# Minibinder mutations against Dialister UPF0102 protein BCB69_01265

Target, UPF0102 protein BCB69_01265 from Dialister: MNKFYLGRLGELLTIQYLKAKGYKLLIHSYKRAHGEIDLIMQDKDVLVFIEVKTRSSKYFGEPIESVTMHKIQKIRFTAKQFLIEKDIHNKEVRFDVVEVKLYQGKNAKFRHIRNAF

Starting minibinder: MSKEDRELLARLFRFLRGEEGLEFLLKLKDEEKKRLVDLLKEKMKSPNASDEDRVMLKYLMKFLVQTMKGVSPEEKEKREKEIDEVFKKAMQ

Co-folded model of the target and the binder:
Amino acid sequence: MNKFYLGRLGELLTIQYLKAKGYKLLIHSYKRAHGEIDLIMQDKDVLVFIEVKTRSSKYFGEPIESVTMHKIQKIRFTAKQFLIEKDIHNKEVRFDVVEVKLYQGKNAKFRHIRNAF
Amino acid sequence: MSKEDRELLARLFRFLRGEEGLEFLLKLKDEEKKRLVDLLKEKMKSPNASDEDRVMLKYLMKFLVQTMKGVSPEEKEKREKEIDEVFKKAMQ
């Protein structure tokens, strides 16, 4: 399977997972010159920037890489660009990671790490 | 496969490659989602599909079913069971 397809599927599944928990989707795949944010969602009054990490059962034996400091800085910078572009002020923000594991014979498993960075 | 079927499927895979926006999926009618599910079942049955491809296709089909707006929860469950049966047979 193309790993790029797997990532996009994980993003779709995360949207449905978080919508079922009351989140609202604002933007999928917010790209700018210096970074990309996979999902921008709303959790009540909190604006949530989400990095999605997706694994299939073929790769479960490999460690899931932590989000690097370099990537964290890019995500934070890109989130600031979003706030400026949308003229958003006085808004609580949060940066989350969602880990998605896809199985052959089971439902997907989600690990939602709130305030991951 | 009709021209319409080819275009619908091609757009779905363009989305998976990052070449099509999520708005495409949000605007799909239930009939188009049902048609995509049928087309993806045929891809899953193909002897050229890998087991990993079949896992991806299963989750993608279930996503399409769960996002149908004019279909009862009971009908969604039935359709998901049908997807699971096609998956089990293809994985044999």

All structures and binding effects here are model predictions, and experiments might show something different.

## L60I

The first candidate puts isoleucine in place of Leu60, on binder helix 4, which grazes the target's Leu9 and Leu12. It ranks worse, so the starting design remains the template. Ile60 grazes only Leu9, while binder Leu16 gains a backbone-to-backbone hydrogen bond with target Tyr5. Isoleucine branches next to the backbone and may suit this helix less well.

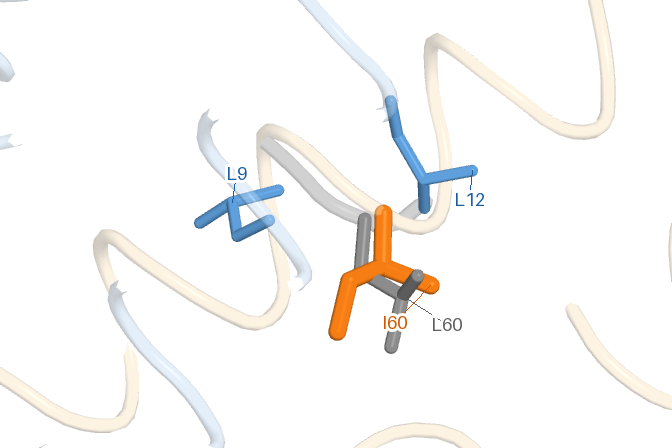
L60I, with the old side chain in gray, the new one in orange and target Leu9 and Leu12 in blue. These views use one predicted model apiece and draw its polar contacts as dashes; some don't hold up in repeat predictions, and the text doesn't count them.

## D53E

Asp53, on binder helix 4, only just reaches target Met1. With glutamate there, the candidate is predicted to bind better and becomes the template. Glu53 rests against Met1, suggesting that the extra methylene adds useful reach with the same charge.

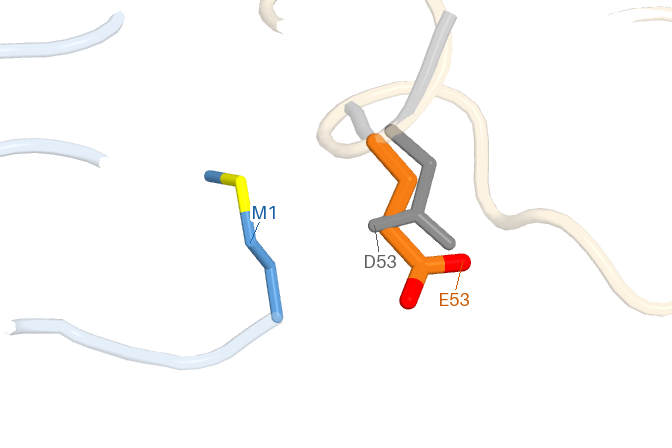
D53E beside target Met1.

## L60I with Glu53

L60I is repeated on the new template, where binder Leu60 still brushes target Leu9 and Leu12. It ranks far worse and is dropped. Again only the faint Leu9 contact remains. So small a contact change hardly explains the loss, which may arise within the binder's own fold.

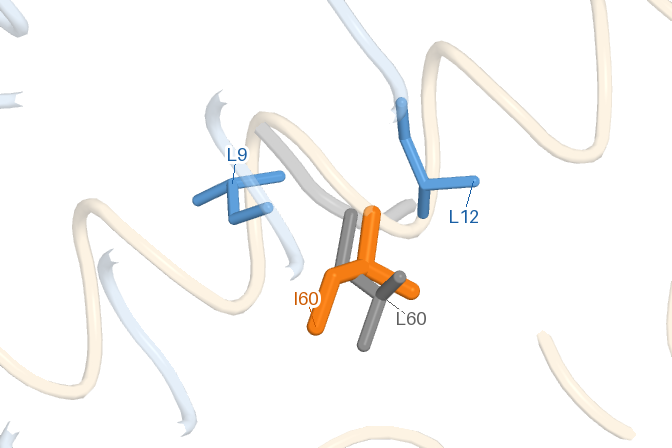
L60I near target Leu9 and Leu12.

## L22I

Leu22, on binder helix 2, lies against target His28. Its isoleucine variant ranks better and is carried forward. Ile22 keeps His28 and adds target Leu12, so the different branching probably covers this hydrophobic spot more fully.

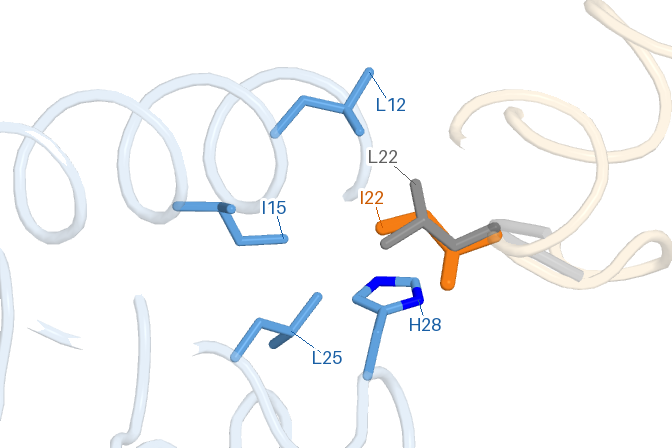
L22I among target Leu12, Ile15, Leu25 and His28.

## Y59I

This mutation replaces Tyr59 on binder helix 4. The tyrosine nestles among target Leu9, Leu13, Leu102, Tyr103, Asn107 and Ala108, and hydrogen-bonds to the backbone of Tyr103, Lys106 and Ala108. Predicted binding is far worse, and the template stands. The variant cannot be placed on the target with confidence, so its contacts are unknown. Isoleucine lacks both the ring and the hydroxyl that likely anchor the binder here.

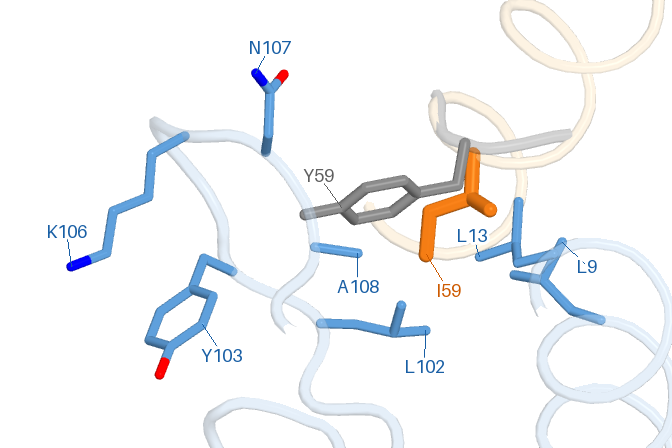
Y59I laid onto the earlier design's pose, with target Leu9, Leu13, Leu102, Tyr103 and Lys106 to Ala108.

## F13W

Phe13, on binder helix 1, leans on target Tyr5 and here becomes tryptophan. The candidate ranks far worse and is discarded. Trp13 still meets Tyr5, but binder Tyr59 loses target Asn107. The larger ring may shift how the binder sits.

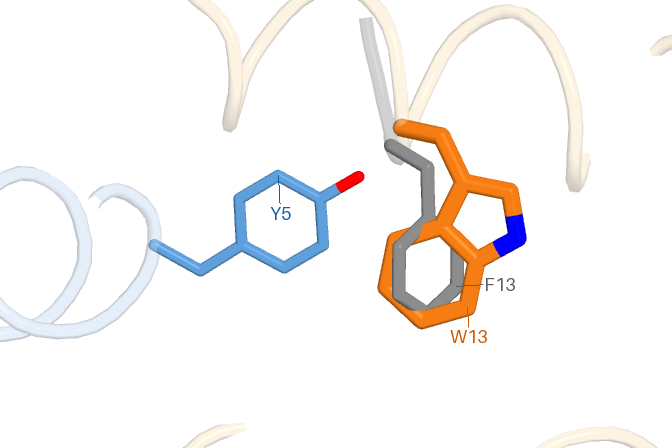
F13W beside target Tyr5.

## F13Y

Next, tyrosine replaces the same binder Phe13, against target Tyr5. It is predicted to bind worse, so phenylalanine stays. The Tyr5 contact survives, while binder Glu52 loses one with target Lys58. Both substitutions add bulk and a polar group, which this site may accommodate poorly.

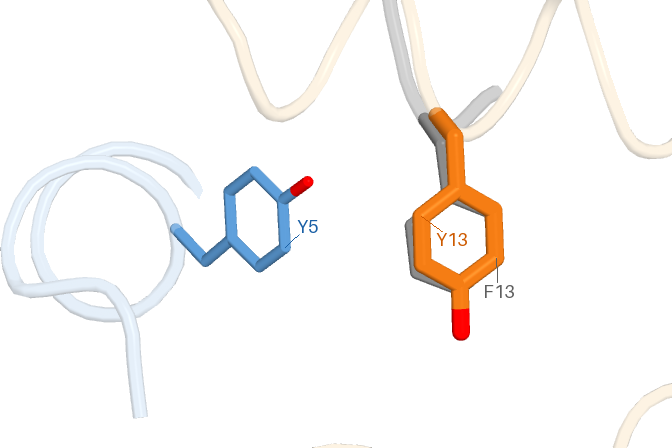
F13Y beside target Tyr5.

## M56F

Met56, on binder helix 4, contacts target Met1, Tyr5 and Leu9. Changing it to phenylalanine gives a candidate that ranks better and takes over as the template. Phe56 has the same partners, so the contacts alone do not explain the gain. The ring may fit this patch more snugly than methionine.

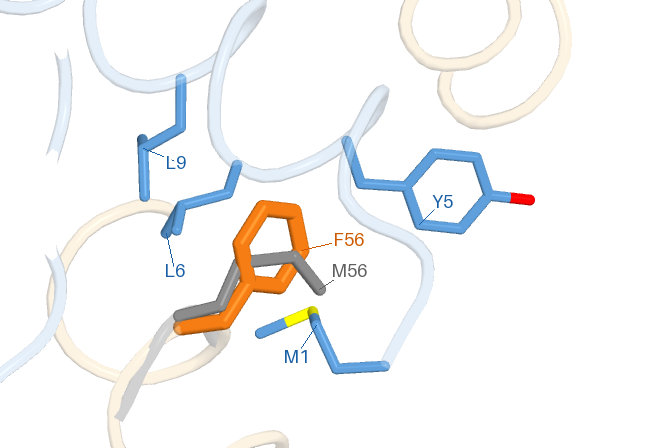
M56F with target Met1, Tyr5, Leu6 and Leu9.

## F63L

Leucine replaces Phe63, which sits on binder helix 4 against target Leu12 and Gln16. The ranking is about the same, and the template keeps Phe63. Leu63 holds both partners and picks up target Leu13, which binder Tyr59 loses. An aromatic ring seems unnecessary here.

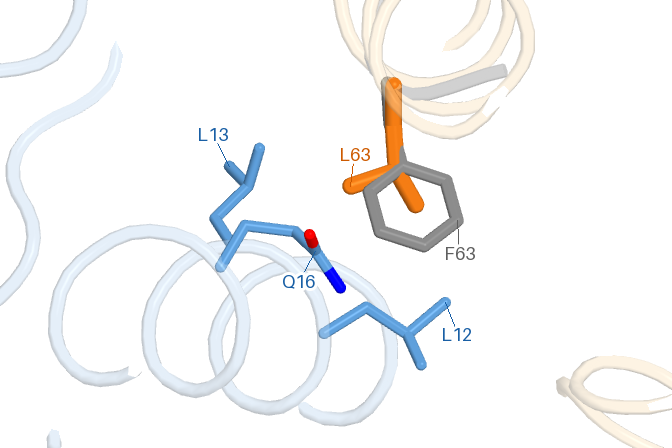
F63L with target Leu12, Leu13 and Gln16.

## E52V

Glu52, on binder helix 4, touches target Met1. The valine candidate ranks worse and is not kept. Val52 contacts target Met1 and Phe60, but binder Tyr59 loses target Leu13. The new hydrophobic contact may not make up for losing a polar, helix-friendly residue near target Ser56 and Lys58.

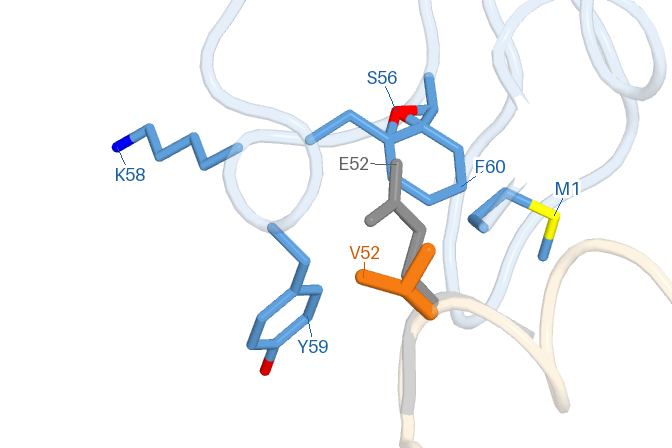
E52V with target Met1, Ser56, Lys58, Tyr59 and Phe60.

## F56Q

Binder Phe56, resting on target Met1, Tyr5 and Leu9, becomes glutamine. Predicted binding is essentially unchanged, and Phe56 stays. Gln56 contacts target Leu6 and Leu9, and binder Glu52 gains a hydrogen bond to target Ser56. These interactions may compensate for the ring, so the position does not appear to require an aromatic residue.

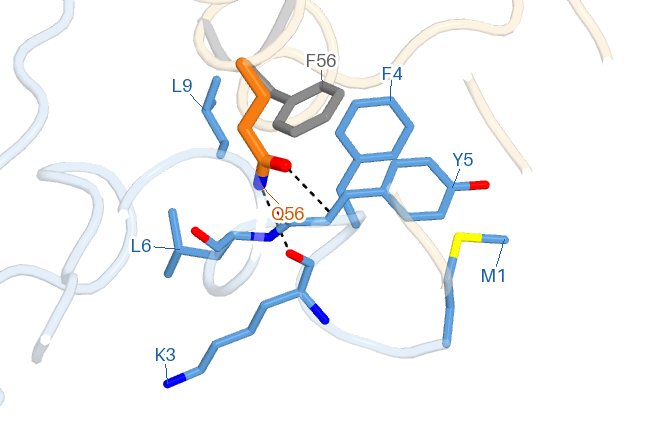
F56Q with target Met1, Lys3 to Leu6, and Leu9.

## F87Y

This mutation adds a hydroxyl to Phe87, on binder helix 5, which lies against target Gln104. The candidate ranks about level with the template and is not adopted. Tyr87 keeps the contact and hydrogen-bonds to the Gln104 backbone, perhaps only replacing bonds both groups would make with water.

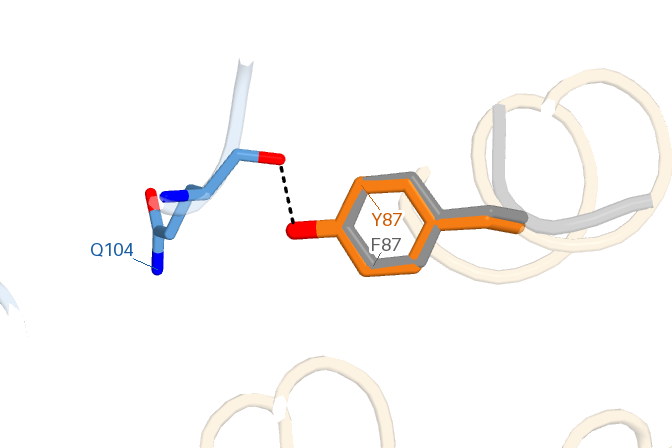
F87Y beside target Gln104.

## Y59M

Methionine replaces binder Tyr59, which spans from the target's helical Leu9 and Leu13 to the backbone of its 103–108 loop. The candidate is predicted to bind far worse, and tyrosine stays. Met59 contacts only target Asn107, with none of the hydrogen bonds. Together with Y59I, this suggests that hydrophobicity alone is not enough here.

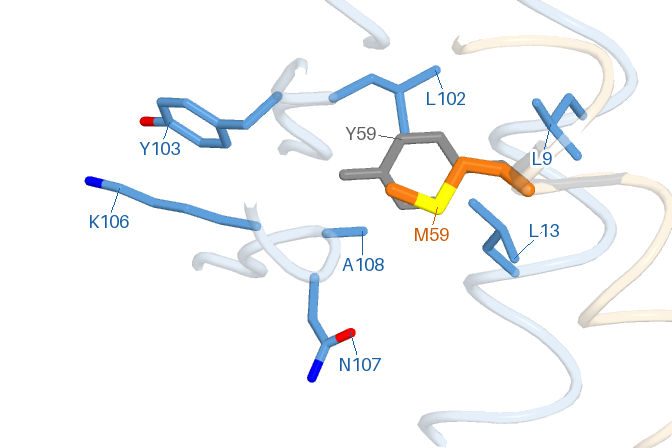
Y59M with target Leu9, Leu13, Leu102, Tyr103 and Lys106 to Ala108.

## F15K

Phe15, on binder helix 1, contacts target Arg8, Leu12 and His28, and its backbone hydrogen-bonds to Arg8. Lysine in its place ranks far worse and is dropped. Lys15 makes no lasting contact with the target, though binder Ile22 gains target Ile15. A positive charge is probably unwelcome beside Arg8 and the nonpolar Leu12.

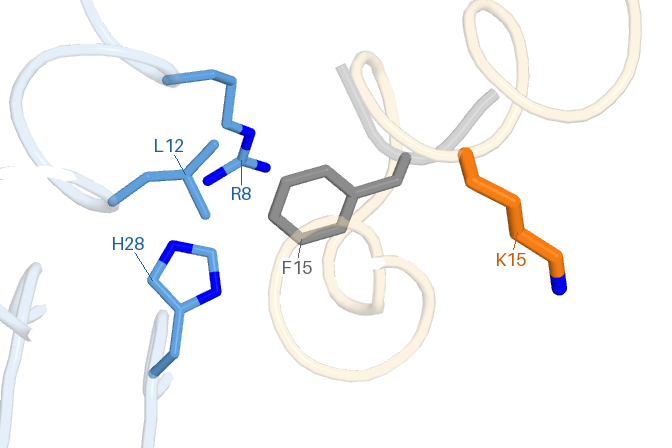
F15K with target Arg8, Leu12 and His28.

## F24Y

Phe24, on binder helix 2, has no consistent target partner and here becomes tyrosine. The ranking hardly moves, leaving the template as it is. Tyr24 also stays clear of the target, which likely explains the tolerance, although binder Phe15 no longer lies against target Arg8.

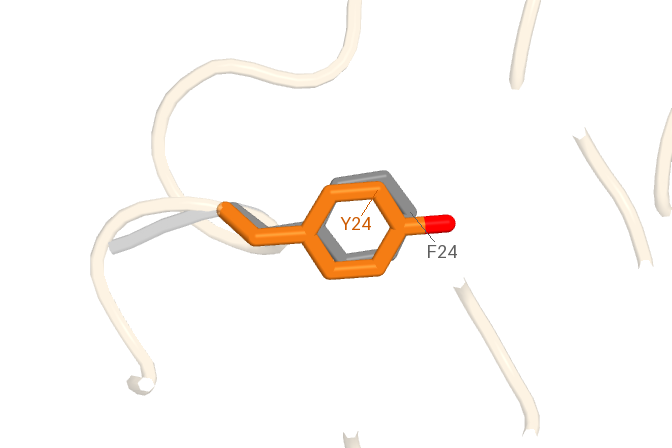
F24Y, with no target residue near enough to draw.

## R17W

Arg17, on binder helix 1, rests on target Tyr5. With tryptophan there, predicted binding is worse, so the template keeps arginine. Trp17 contacts target Asn2 as well as Tyr5, and binder Glu52 gains a hydrogen bond to target Ser56. These gains do not explain the result; the ring's bulk or the lost charge may be the cost.

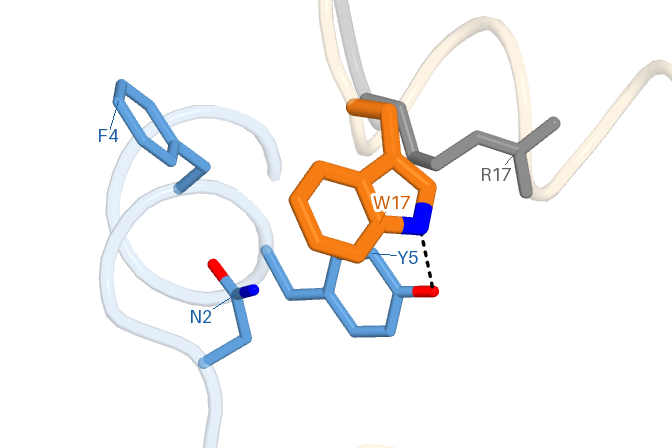
R17W with target Asn2, Phe4 and Tyr5.

## F15H

Histidine replaces binder Phe15 at its site against target Arg8, Leu12 and His28. The candidate ranks about the same, and Phe15 is retained. His15 only brushes those residues, binder Arg17 gains a hydrogen bond to target Tyr5, and binder Tyr59 loses target Leu9. Since a mostly neutral ring is tolerated despite looser contact, lysine's penalty may owe more to its charge or shape than to lost packing.

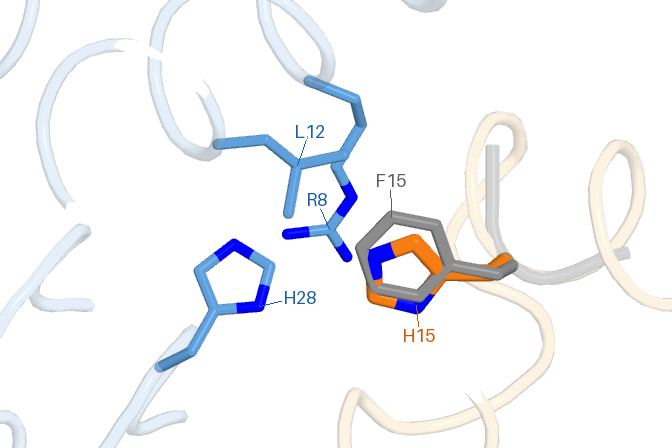
F15H with target Arg8, Leu12 and His28.

## R17K

Binder Arg17, against target Tyr5, becomes lysine. Predicted binding is similar, and the template is unchanged. Lys17 keeps the Tyr5 contact, suggesting that either long, positively charged side chain serves.

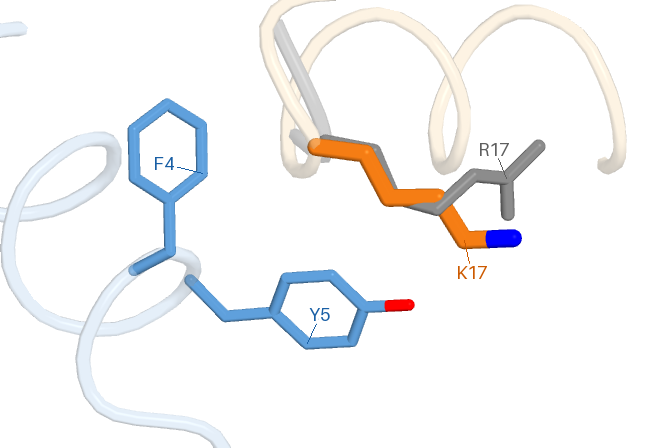
R17K with target Phe4 and Tyr5.

## E53D

This candidate returns binder Glu53, which contacts target Met1, to aspartate. It ranks about the same, and Glu53 stays. Asp53 again scarcely reaches Met1, so glutamate's earlier advantage may be modest or may depend on the surrounding sequence.

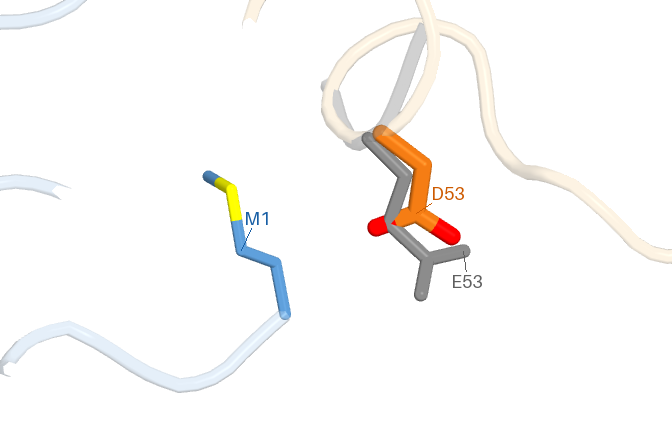
E53D beside target Met1.

## D53E, L22I and M56F together

The best design carries these three mutations. It ranks far better than the starting design, and its interface is predicted with confidence.

Final minibinder: MSKEDRELLARLFRFLRGEEGIEFLLKLKDEEKKRLVDLLKEKMKSPNASDEERVFLKYLMKFLVQTMKGVSPEEKEKREKEIDEVFKKAMQ

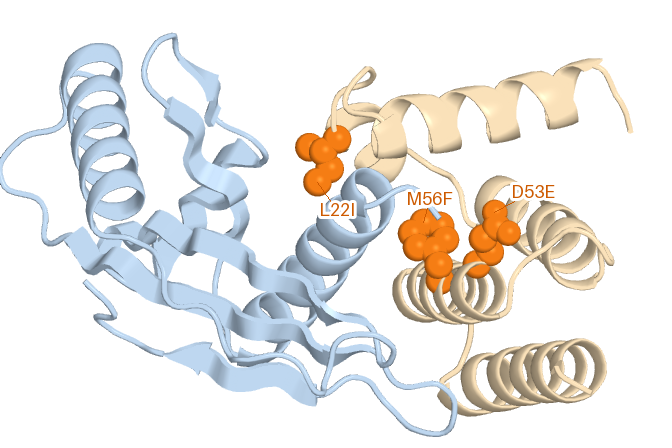
The final complex, with the target in pale blue, the binder in pale orange and the D53E, L22I and M56F side chains as orange spheres.

## What this target wants from a binder

The predictions favor tyrosine at binder position 59, where it reaches target Leu9 and Leu13 and hydrogen-bonds to the backbone of the 103–108 loop. Binder Val55, Lys58, Phe87 and Met91 also engage that loop around Gln104. Of these only Phe87 is varied, and tyrosine does about as well.

Along the target helix bearing Tyr5, Arg8 and Leu12, the predictions favor phenylalanine at binder position 13, phenylalanine or histidine at 15, arginine or lysine at 17, and isoleucine at 22. On binder helix 4, position 56 prefers phenylalanine to methionine, with glutamine comparable to phenylalanine, and 63 accepts phenylalanine or leucine. Near target Met1, glutamate is favored at binder position 52 and, less certainly, at 53.

The binder changes predicted to hurt are aliphatic replacements for Tyr59, lysine at 15, larger rings at 13, tryptophan at 17, and the beta-branched Val52 and Ile60. Extra contacts alone are a poor guide, since E52V and R17W each reach a new target residue and still rank worse.